Substitutions in a minibinder against the heme-degrading monooxygenase HmoA

The target was HmoA, a bacterial heme-degrading monooxygenase, although the sequence used may cover only one domain. The site consisted mostly of loops, together with neighboring strand residues and a segment near the N-terminus. No experiments were involved, so all structures and binding effects are computational predictions.

Target sequence: MERRKFIFKAGAAAAVATTAGISTACSPSTGLKAGEVLHTVIFDLKHPIGSAEAKKFLTDGYNILTKVPGVLDFQVFRQCSPKNDYQYGFYMRFRNQADFDAYTAHPEHTKFVQERWDTEVSRFQESDFQTIL

Starting binder, 90 residues: QEEVEEEVLEEMEELLELMRKYKSSSDKEDKRRYYRKIRNLMFEIIDYFYENEEELDDEDEEYLEEFYEYLQNQFEEVKRDYYKKVVKLA

Co-folded model of the target and the binder:
């Protein structure tokens, strides 16, 4: 009897493994600088919460998209708010709009969208921000 | 320790009760509130299990994993209902 199917620990552990490098390189909790873009998407997966398939999607998304040039502070979140329906969040930062536009058009991003996002995400809402104060 | 297994089971029983309340409610705002509580509790159970996994013996861990898989399946039914009745009413 193998226990790896219950293990969403690696979803948290995958975040831990990569955040150890991220947390030493940059501080995602600092404020967004003028001209920077915060790209956010909150979403549901078709995969059950805690399933190996959910973990794989989140891990693959992180590993693929964080390597796209210009992506800074990529983080994977689970929902904790009583005021929101979505299950997960991807958050990443860009130095400017041009870097975000390049990310959107990047072949690895387009490939991930076509092969994984379009098939495994059941709904999502994207929000992209720049500072106003 | 055995205390960890009991605490996880209490949360799983609460999850079942929330799903029952969801199914028995007809009000969309009540369904929305229960749905979100269920979703959050599922993540809390996962977090608690992994934070305390070393305190469980193999038999308890296996039982809890099987029970959680059952809850995942029950939640998929809740999620389909929620998408139909609350989110994607056409």
């Amino acid at each position: 009897m193998e226990r790896r199917k219950f293990i969403f620990k690696a979803g948290a552990a995958a975040a831990v493994a990569t955040t150890a490098g991220i947390s030493t390189a940059c501080s995602p909790s600092t404020g967004l600088k003028a001209g920077e873009v915060l790209h956010t998407v909150i979403f549901d997966l078709k995969h059950p919460i805690g399933s190996a398939e959910a973990k794989k999607f989140l891990t693959d998304g992180y590993n693929i998209l964080t390597k796209v040039p210009g992506v800074l502070d990529f983080q994977v979140f689970r929902q904790c708010s009583p005021k929101n329906d979505y299950q997960y969040g991807f958050y990443m930062r860009f130095r400017n709009q041009a870097d975000f536009d390049a990310y959107t058009a990047h072949p690895e991003h387009t490939k991930f969208v076509q092969e994984r996002w379009d098939t495994e995400v059941s709904r999502f809402q994207e929000s992209d921000f720049q500072t106003i104060l | 320790q055995e205390e960890v297994e009991e605490e996880v089971l209490e949360e799983m029983e609460e999850l079942l009760e929330l799903m029952r309340k969801y199914k028995s409610s007809s009000d969309k705002e009540d369904k929305r509130r229960y749905y979100r509580k269920i979703r959050n509790l599922m993540f809390e159970i996962i977090d608690y299990f992994y934070e305390n996994e070393e305190e469980l013996d193999d038999e308890d861990e296996e039982y809890l994993e099987e029970f959680y898989e059952y809850l995942q399946n029950q939640f998929e039914e809740v999620k389909r209902d929620y998408y139909k009745k609350v989110v994607k009413l056409a």

The binder faced the site with its second and third helices. Each variant was built on and compared with the reference, meaning the best design up to that point. Substitutions were always in the binder.

Val87 to Pro, in the third helix, kept predicted affinity about unchanged. Valine had rested against target Arg123, whereas proline made no lasting contact. Binder Lys88 gained a hydrogen bond to target Tyr86, and other contacts came and went, suggesting that the valine contact was replaceable.

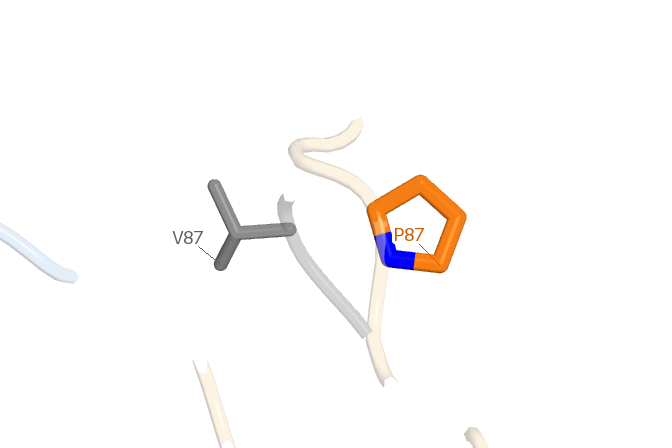
Val87 to Pro, with the old side chain gray, the new one orange and no target residue near enough to appear in the blue used for the target. The close-ups each come from a single predicted structure, whose polar contacts are dashed; only those that persist from model to model count as bonds in the text.

Arg39 to Asp, in the second helix, left a far weaker predicted binder. Arginine had lain against target Gln79 and Gln87 and hydrogen-bonded to the backbone of Ser81, Asn84, Asp85 and Tyr86. The variant could not be placed reliably on the target. Short, negative aspartate presumably could not replace a long side chain that donates hydrogen bonds to backbone carbonyls.

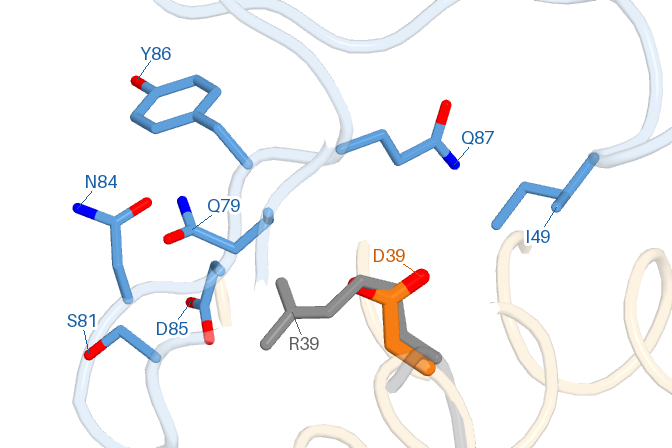
Arg39 to Asp, overlaid on the reference pose beside target Gln79, Ser81 and Asn84 to Gln87.

With Phe43 to Gln and Tyr82 to His, the complex was likely looser than the reference. In the second helix, phenylalanine had packed against target Ile49, Arg78, Gln87 and Tyr88; glutamine retained only Ile49 and Arg78. In the third, histidine kept the tyrosine's hydrogen bond to target Asp85 but lost its packing. The binder also shifted. Reduced aromatic surface was a plausible cause, though the substitutions could not be separated.

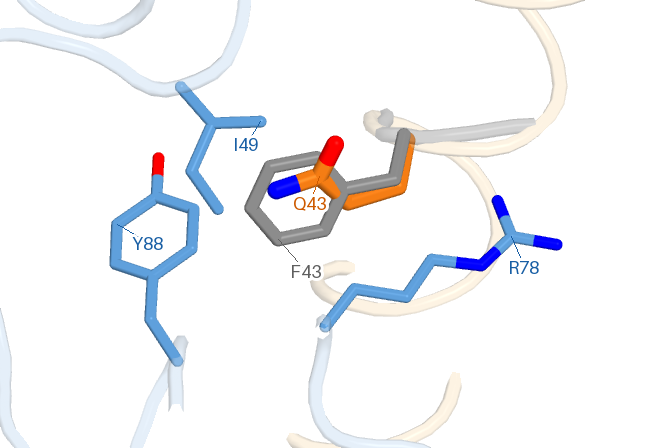
Phe43 to Gln near target Ile49, Arg78 and Tyr88, with the old binder overlaid on the new pose.

Arg39 to Ser with Tyr83 to Trp sharply lowered predicted affinity. No dependable binding arrangement emerged. Serine was too short to reproduce the arginine's network, and tryptophan lacked the hydroxyl of Tyr83, which had hydrogen-bonded to target Asp44 and Ser122 from the third helix. Losing Arg39 may have sufficed, given the aspartate result, so the tryptophan's effect remained unknown.

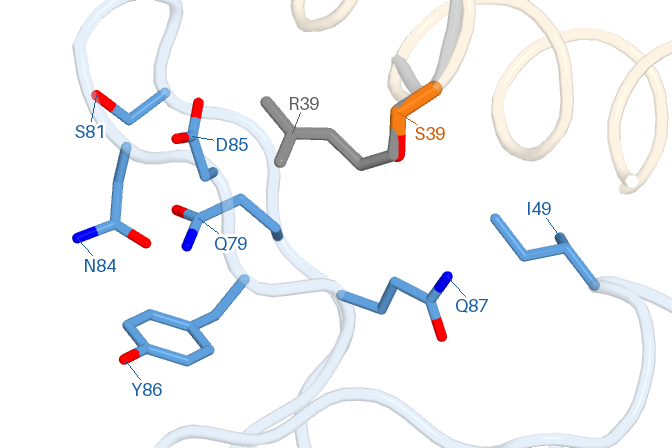
Arg39 to Ser, overlaid on the reference pose beside target Gln79, Ser81 and Asn84 to Gln87.

Glu44 to Ile left an about equally good binder in the model. Both side chains only grazed target Arg78 from the second helix. The binder shifted and traded some contacts, but this peripheral position appeared not to need its charge.

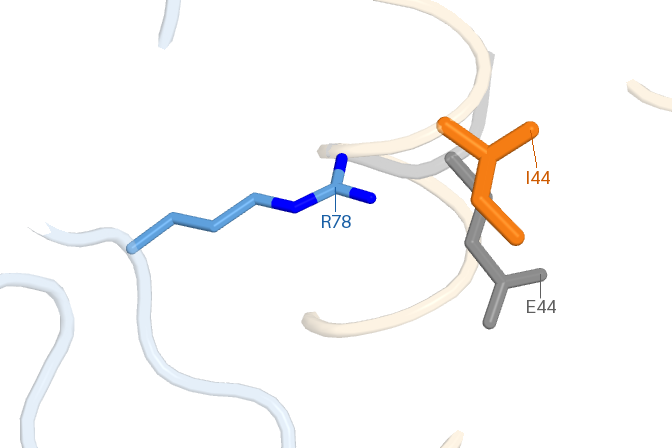
Glu44 to Ile beside target Arg78.

The complex bearing Glu44 to Leu and Lys79 to Glu was predicted to be looser than the reference. Leucine also just brushed target Arg78. Lys79, in the third helix, had hydrogen-bonded to the backbone of target Leu45; glutamate, which cannot donate to a carbonyl, bonded to Gln87 instead, and the binder moved. Since position 44 had tolerated isoleucine, the charge reversal was the likelier cause, though it was not tested alone.

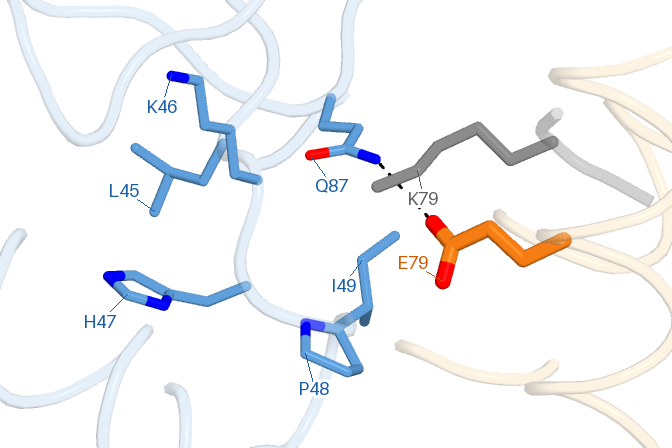
Lys79 to Glu near target Leu45 to Ile49 and Gln87.

Arg36 to Ile, in the second helix, raised predicted affinity. Arginine had packed along target Lys83 to Asp85, with a hydrogen bond to the Lys83 backbone and a salt bridge to Asp85. Isoleucine gave up those polar bonds but extended the packing to Pro82. Binder Arg32 took over the Lys83 backbone bond, and Tyr35 settled against target Asp85, while Arg39 lost some contacts. A compact hydrophobic side chain seemed to suit this loop surface better than a flexible, charged one. This variant became the reference.

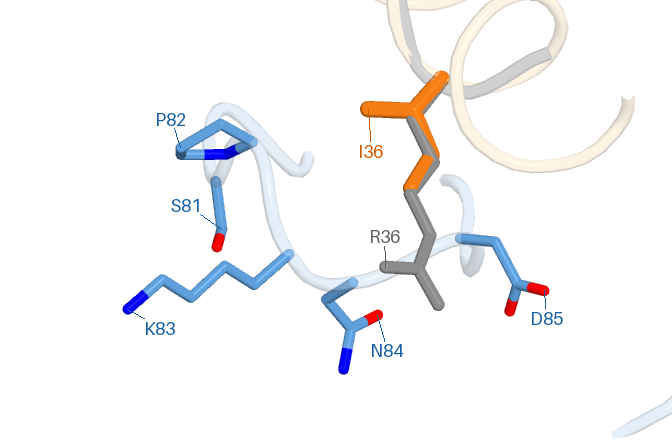
Arg36 to Ile against target Ser81 to Asp85.

Glu76 to Trp, in the third helix, gave a weaker predicted binder. Glutamate had leaned on target Pro48, but tryptophan found no stable contact, and binder Ile36 lost its packing on target Lys83. The large ring may have been hard to accommodate, although these small contact changes did not establish a cause.

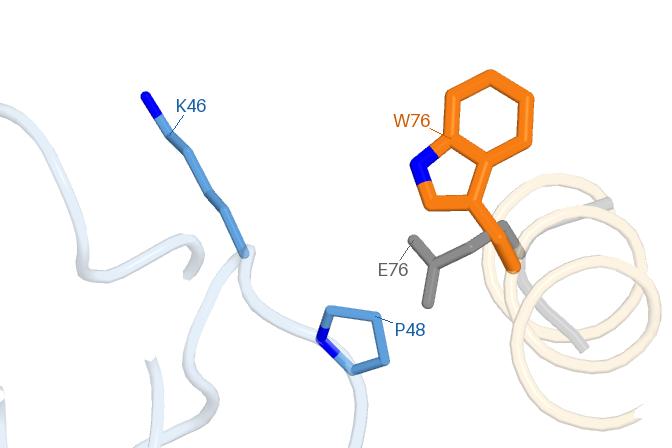
Glu76 to Trp near target Lys46 and Pro48.

With Tyr50 to Trp and Lys79 to Asp, the modelled complex was looser than the reference. Tyr50, in the second helix, had only skimmed target Lys5 and Lys55, while tryptophan packed on target Gly50 and Lys55. Aspartate lost the lysine's bond to the Leu45 backbone. The binder shifted, and its Tyr68 and Gln72 lost their bonds to the target Ile49 backbone. An acid at position 79 had again accompanied a decline, but again in a pair.

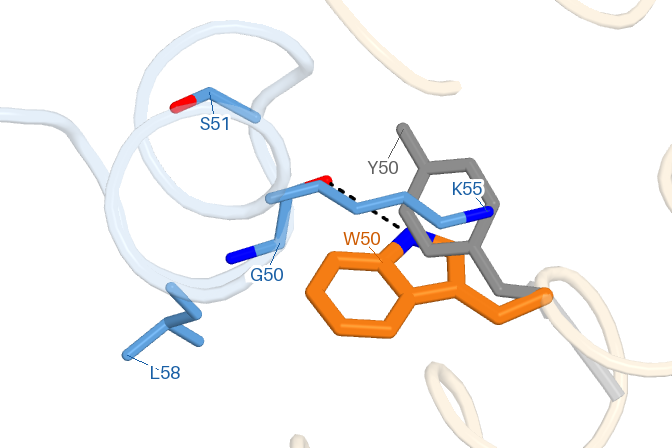
Tyr50 to Trp near target Gly50, Ser51, Lys55 and Leu58, with the old binder overlaid on the new pose.

Gln72 to Tyr, in the third helix, greatly lowered predicted affinity. Like glutamine, tyrosine packed on target Pro48 and hydrogen-bonded to the Ile49 backbone. Nearby, binder Met42 and Tyr68 lost their contacts with Ile49, while new contacts formed elsewhere. The ring may have crowded the loop, but the contacts did not account for so large a drop.

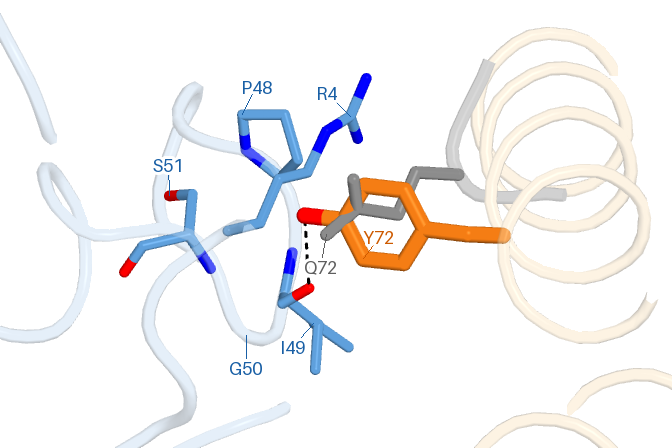
Gln72 to Tyr beside target Pro48 to Ser51 and Arg4.

Phe75 to Asn with Lys79 to Arg left a much weaker predicted binder. In the reference, these third-helix residues had packed on target Ile49 and bonded to the Leu45 backbone, respectively. The variant had no trustworthy placement. Asparagine removed hydrophobic surface, while arginine kept the charge but changed its shape, and either could have been responsible.

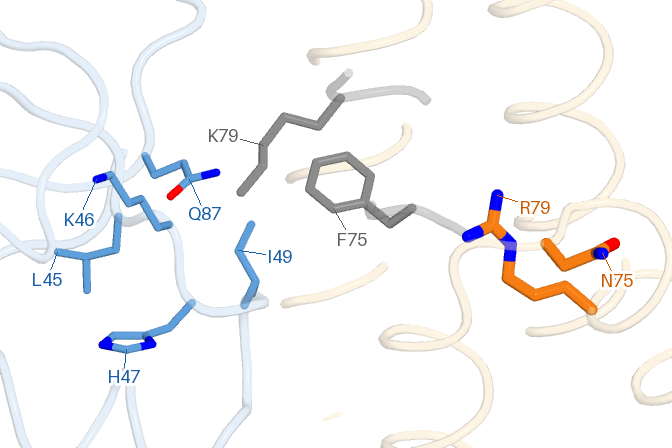
Lys79 to Arg and Phe75 to Asn, overlaid on the reference pose near target Leu45, Lys46, His47, Ile49 and Gln87.

The complex bearing Glu53 to Ala and Glu76 to Asp was likely no different in strength from the reference. Alanine removed a salt bridge from the second helix to target Lys5, and aspartate no longer reached Pro48. Both contacts appeared dispensable, which pointed to bulk, more than lost packing, as the problem with Trp76.

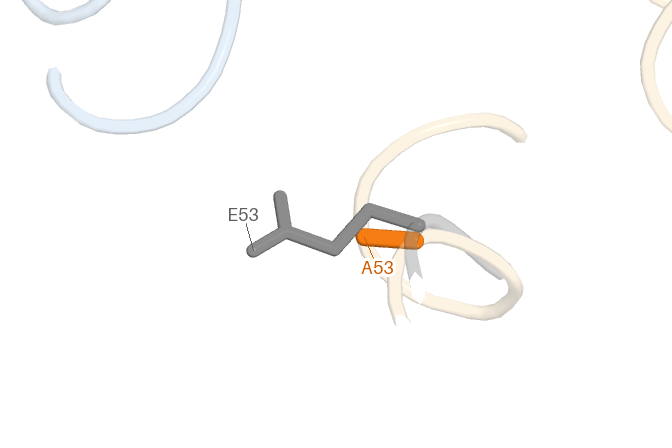
Glu53 to Ala, with the old binder overlaid on the new pose and no target residue close enough to draw.

Glu69 to Tyr, in the third helix, left predicted affinity essentially unchanged. Glutamate had no persistent target contact, and tyrosine made only glancing contact with target Phe6. The ring probably buried too little surface to matter.

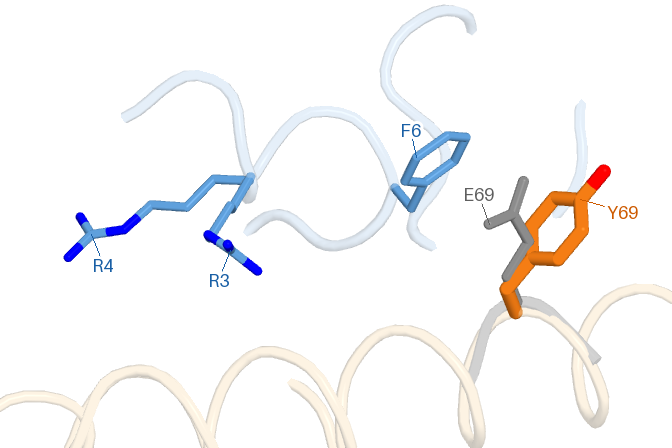
Glu69 to Tyr near target Arg3, Arg4 and Phe6.

Tyr68 to Phe with Leu89 to Asn produced a stronger predicted binder. Tyrosine, in the third helix, had hydrogen-bonded to the backbone of target Ile49. Phenylalanine lacked the hydroxyl and packed on target Ile7 instead, as binder Glu65 now also did. Position 89, in the terminal loop, had no regular target contact before or after. Hydrophobic packing on Ile7 was a plausible explanation, but neither substitution was isolated. Both were carried into the new reference.

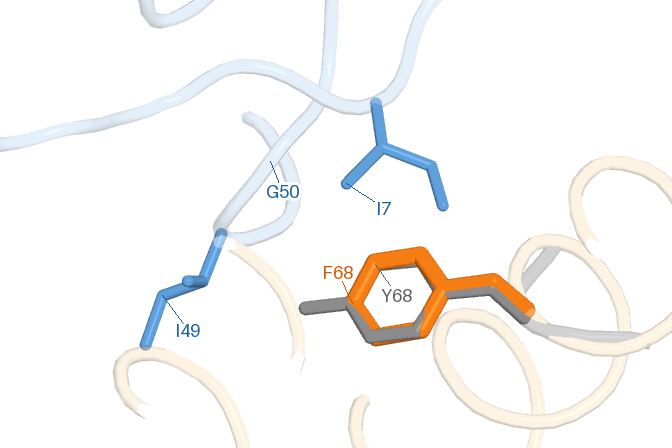
Tyr68 to Phe near target Ile7, Ile49 and Gly50, with the old binder overlaid on the new pose.

With Glu76 to Met, the complex was expected to be about as tight as the reference. Methionine preserved the packing on target Pro48. Binder Lys79 and Tyr83 gained hydrogen bonds to target Ser122 and Arg123, respectively, while some packing was lost elsewhere. The position seemed to accept a slender side chain with or without charge.

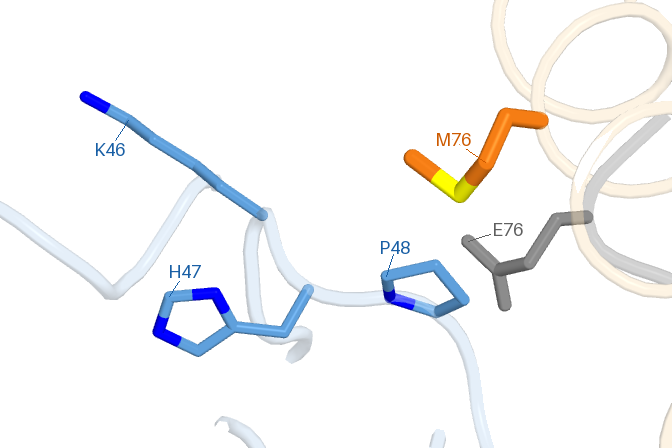
Glu76 to Met beside target Lys46, His47 and Pro48.

Glu62 to Val, in the third helix, kept predicted affinity about the same. Neither residue engaged the target consistently. Binder Ile46 and Glu65 lost packing on target Lys9 and Ile7, respectively, without evident cost.

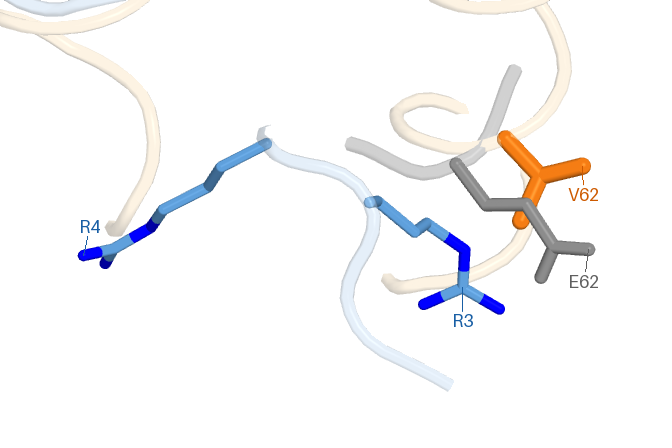
Glu62 to Val near target Arg3 and Arg4.

The best design overall carried Arg36 to Ile, Tyr68 to Phe and Leu89 to Asn. It was predicted to bind far better than the starting design, with a confidently modelled interface.

Final binder: QEEVEEEVLEEMEELLELMRKYKSSSDKEDKRRYYIKIRNLMFEIIDYFYENEEELDDEDEEYLEEFFEYLQNQFEEVKRDYYKKVVKNA

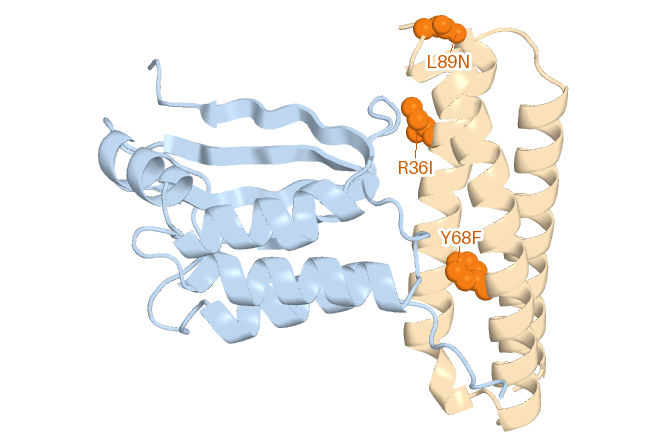
The final complex, with the target pale blue, the binder pale orange and the side chains that differ from the start as orange spheres.

On the target's Gln79 to Tyr86 loop, the predictions favored a long hydrogen-bond donor, binder Arg39, with compact hydrophobic Ile36 covering target Pro82 to Asp85. Around target Pro48 and Ile49, they favored keeping binder Phe43, Gln72 and Phe75, and Lys79 for the adjacent Leu45 backbone. Of these four, only Gln72 was tested alone. Binder Phe68 offered a nonpolar ring to target Ile7, though its benefit was seen only alongside Asn89. The modelled interface also included binder Asp47 paired with target Arg78, Tyr82 bonded to Asp85, and Tyr83 bonded to Asp44 and Ser122.

The predictions disfavored short replacements for Arg39, bulky aromatics at binder positions 72 and 76 and, less certainly, acids at 79. Binder positions 44, 53, 62, 69 and 87 tolerated change but offered no clear predicted gain.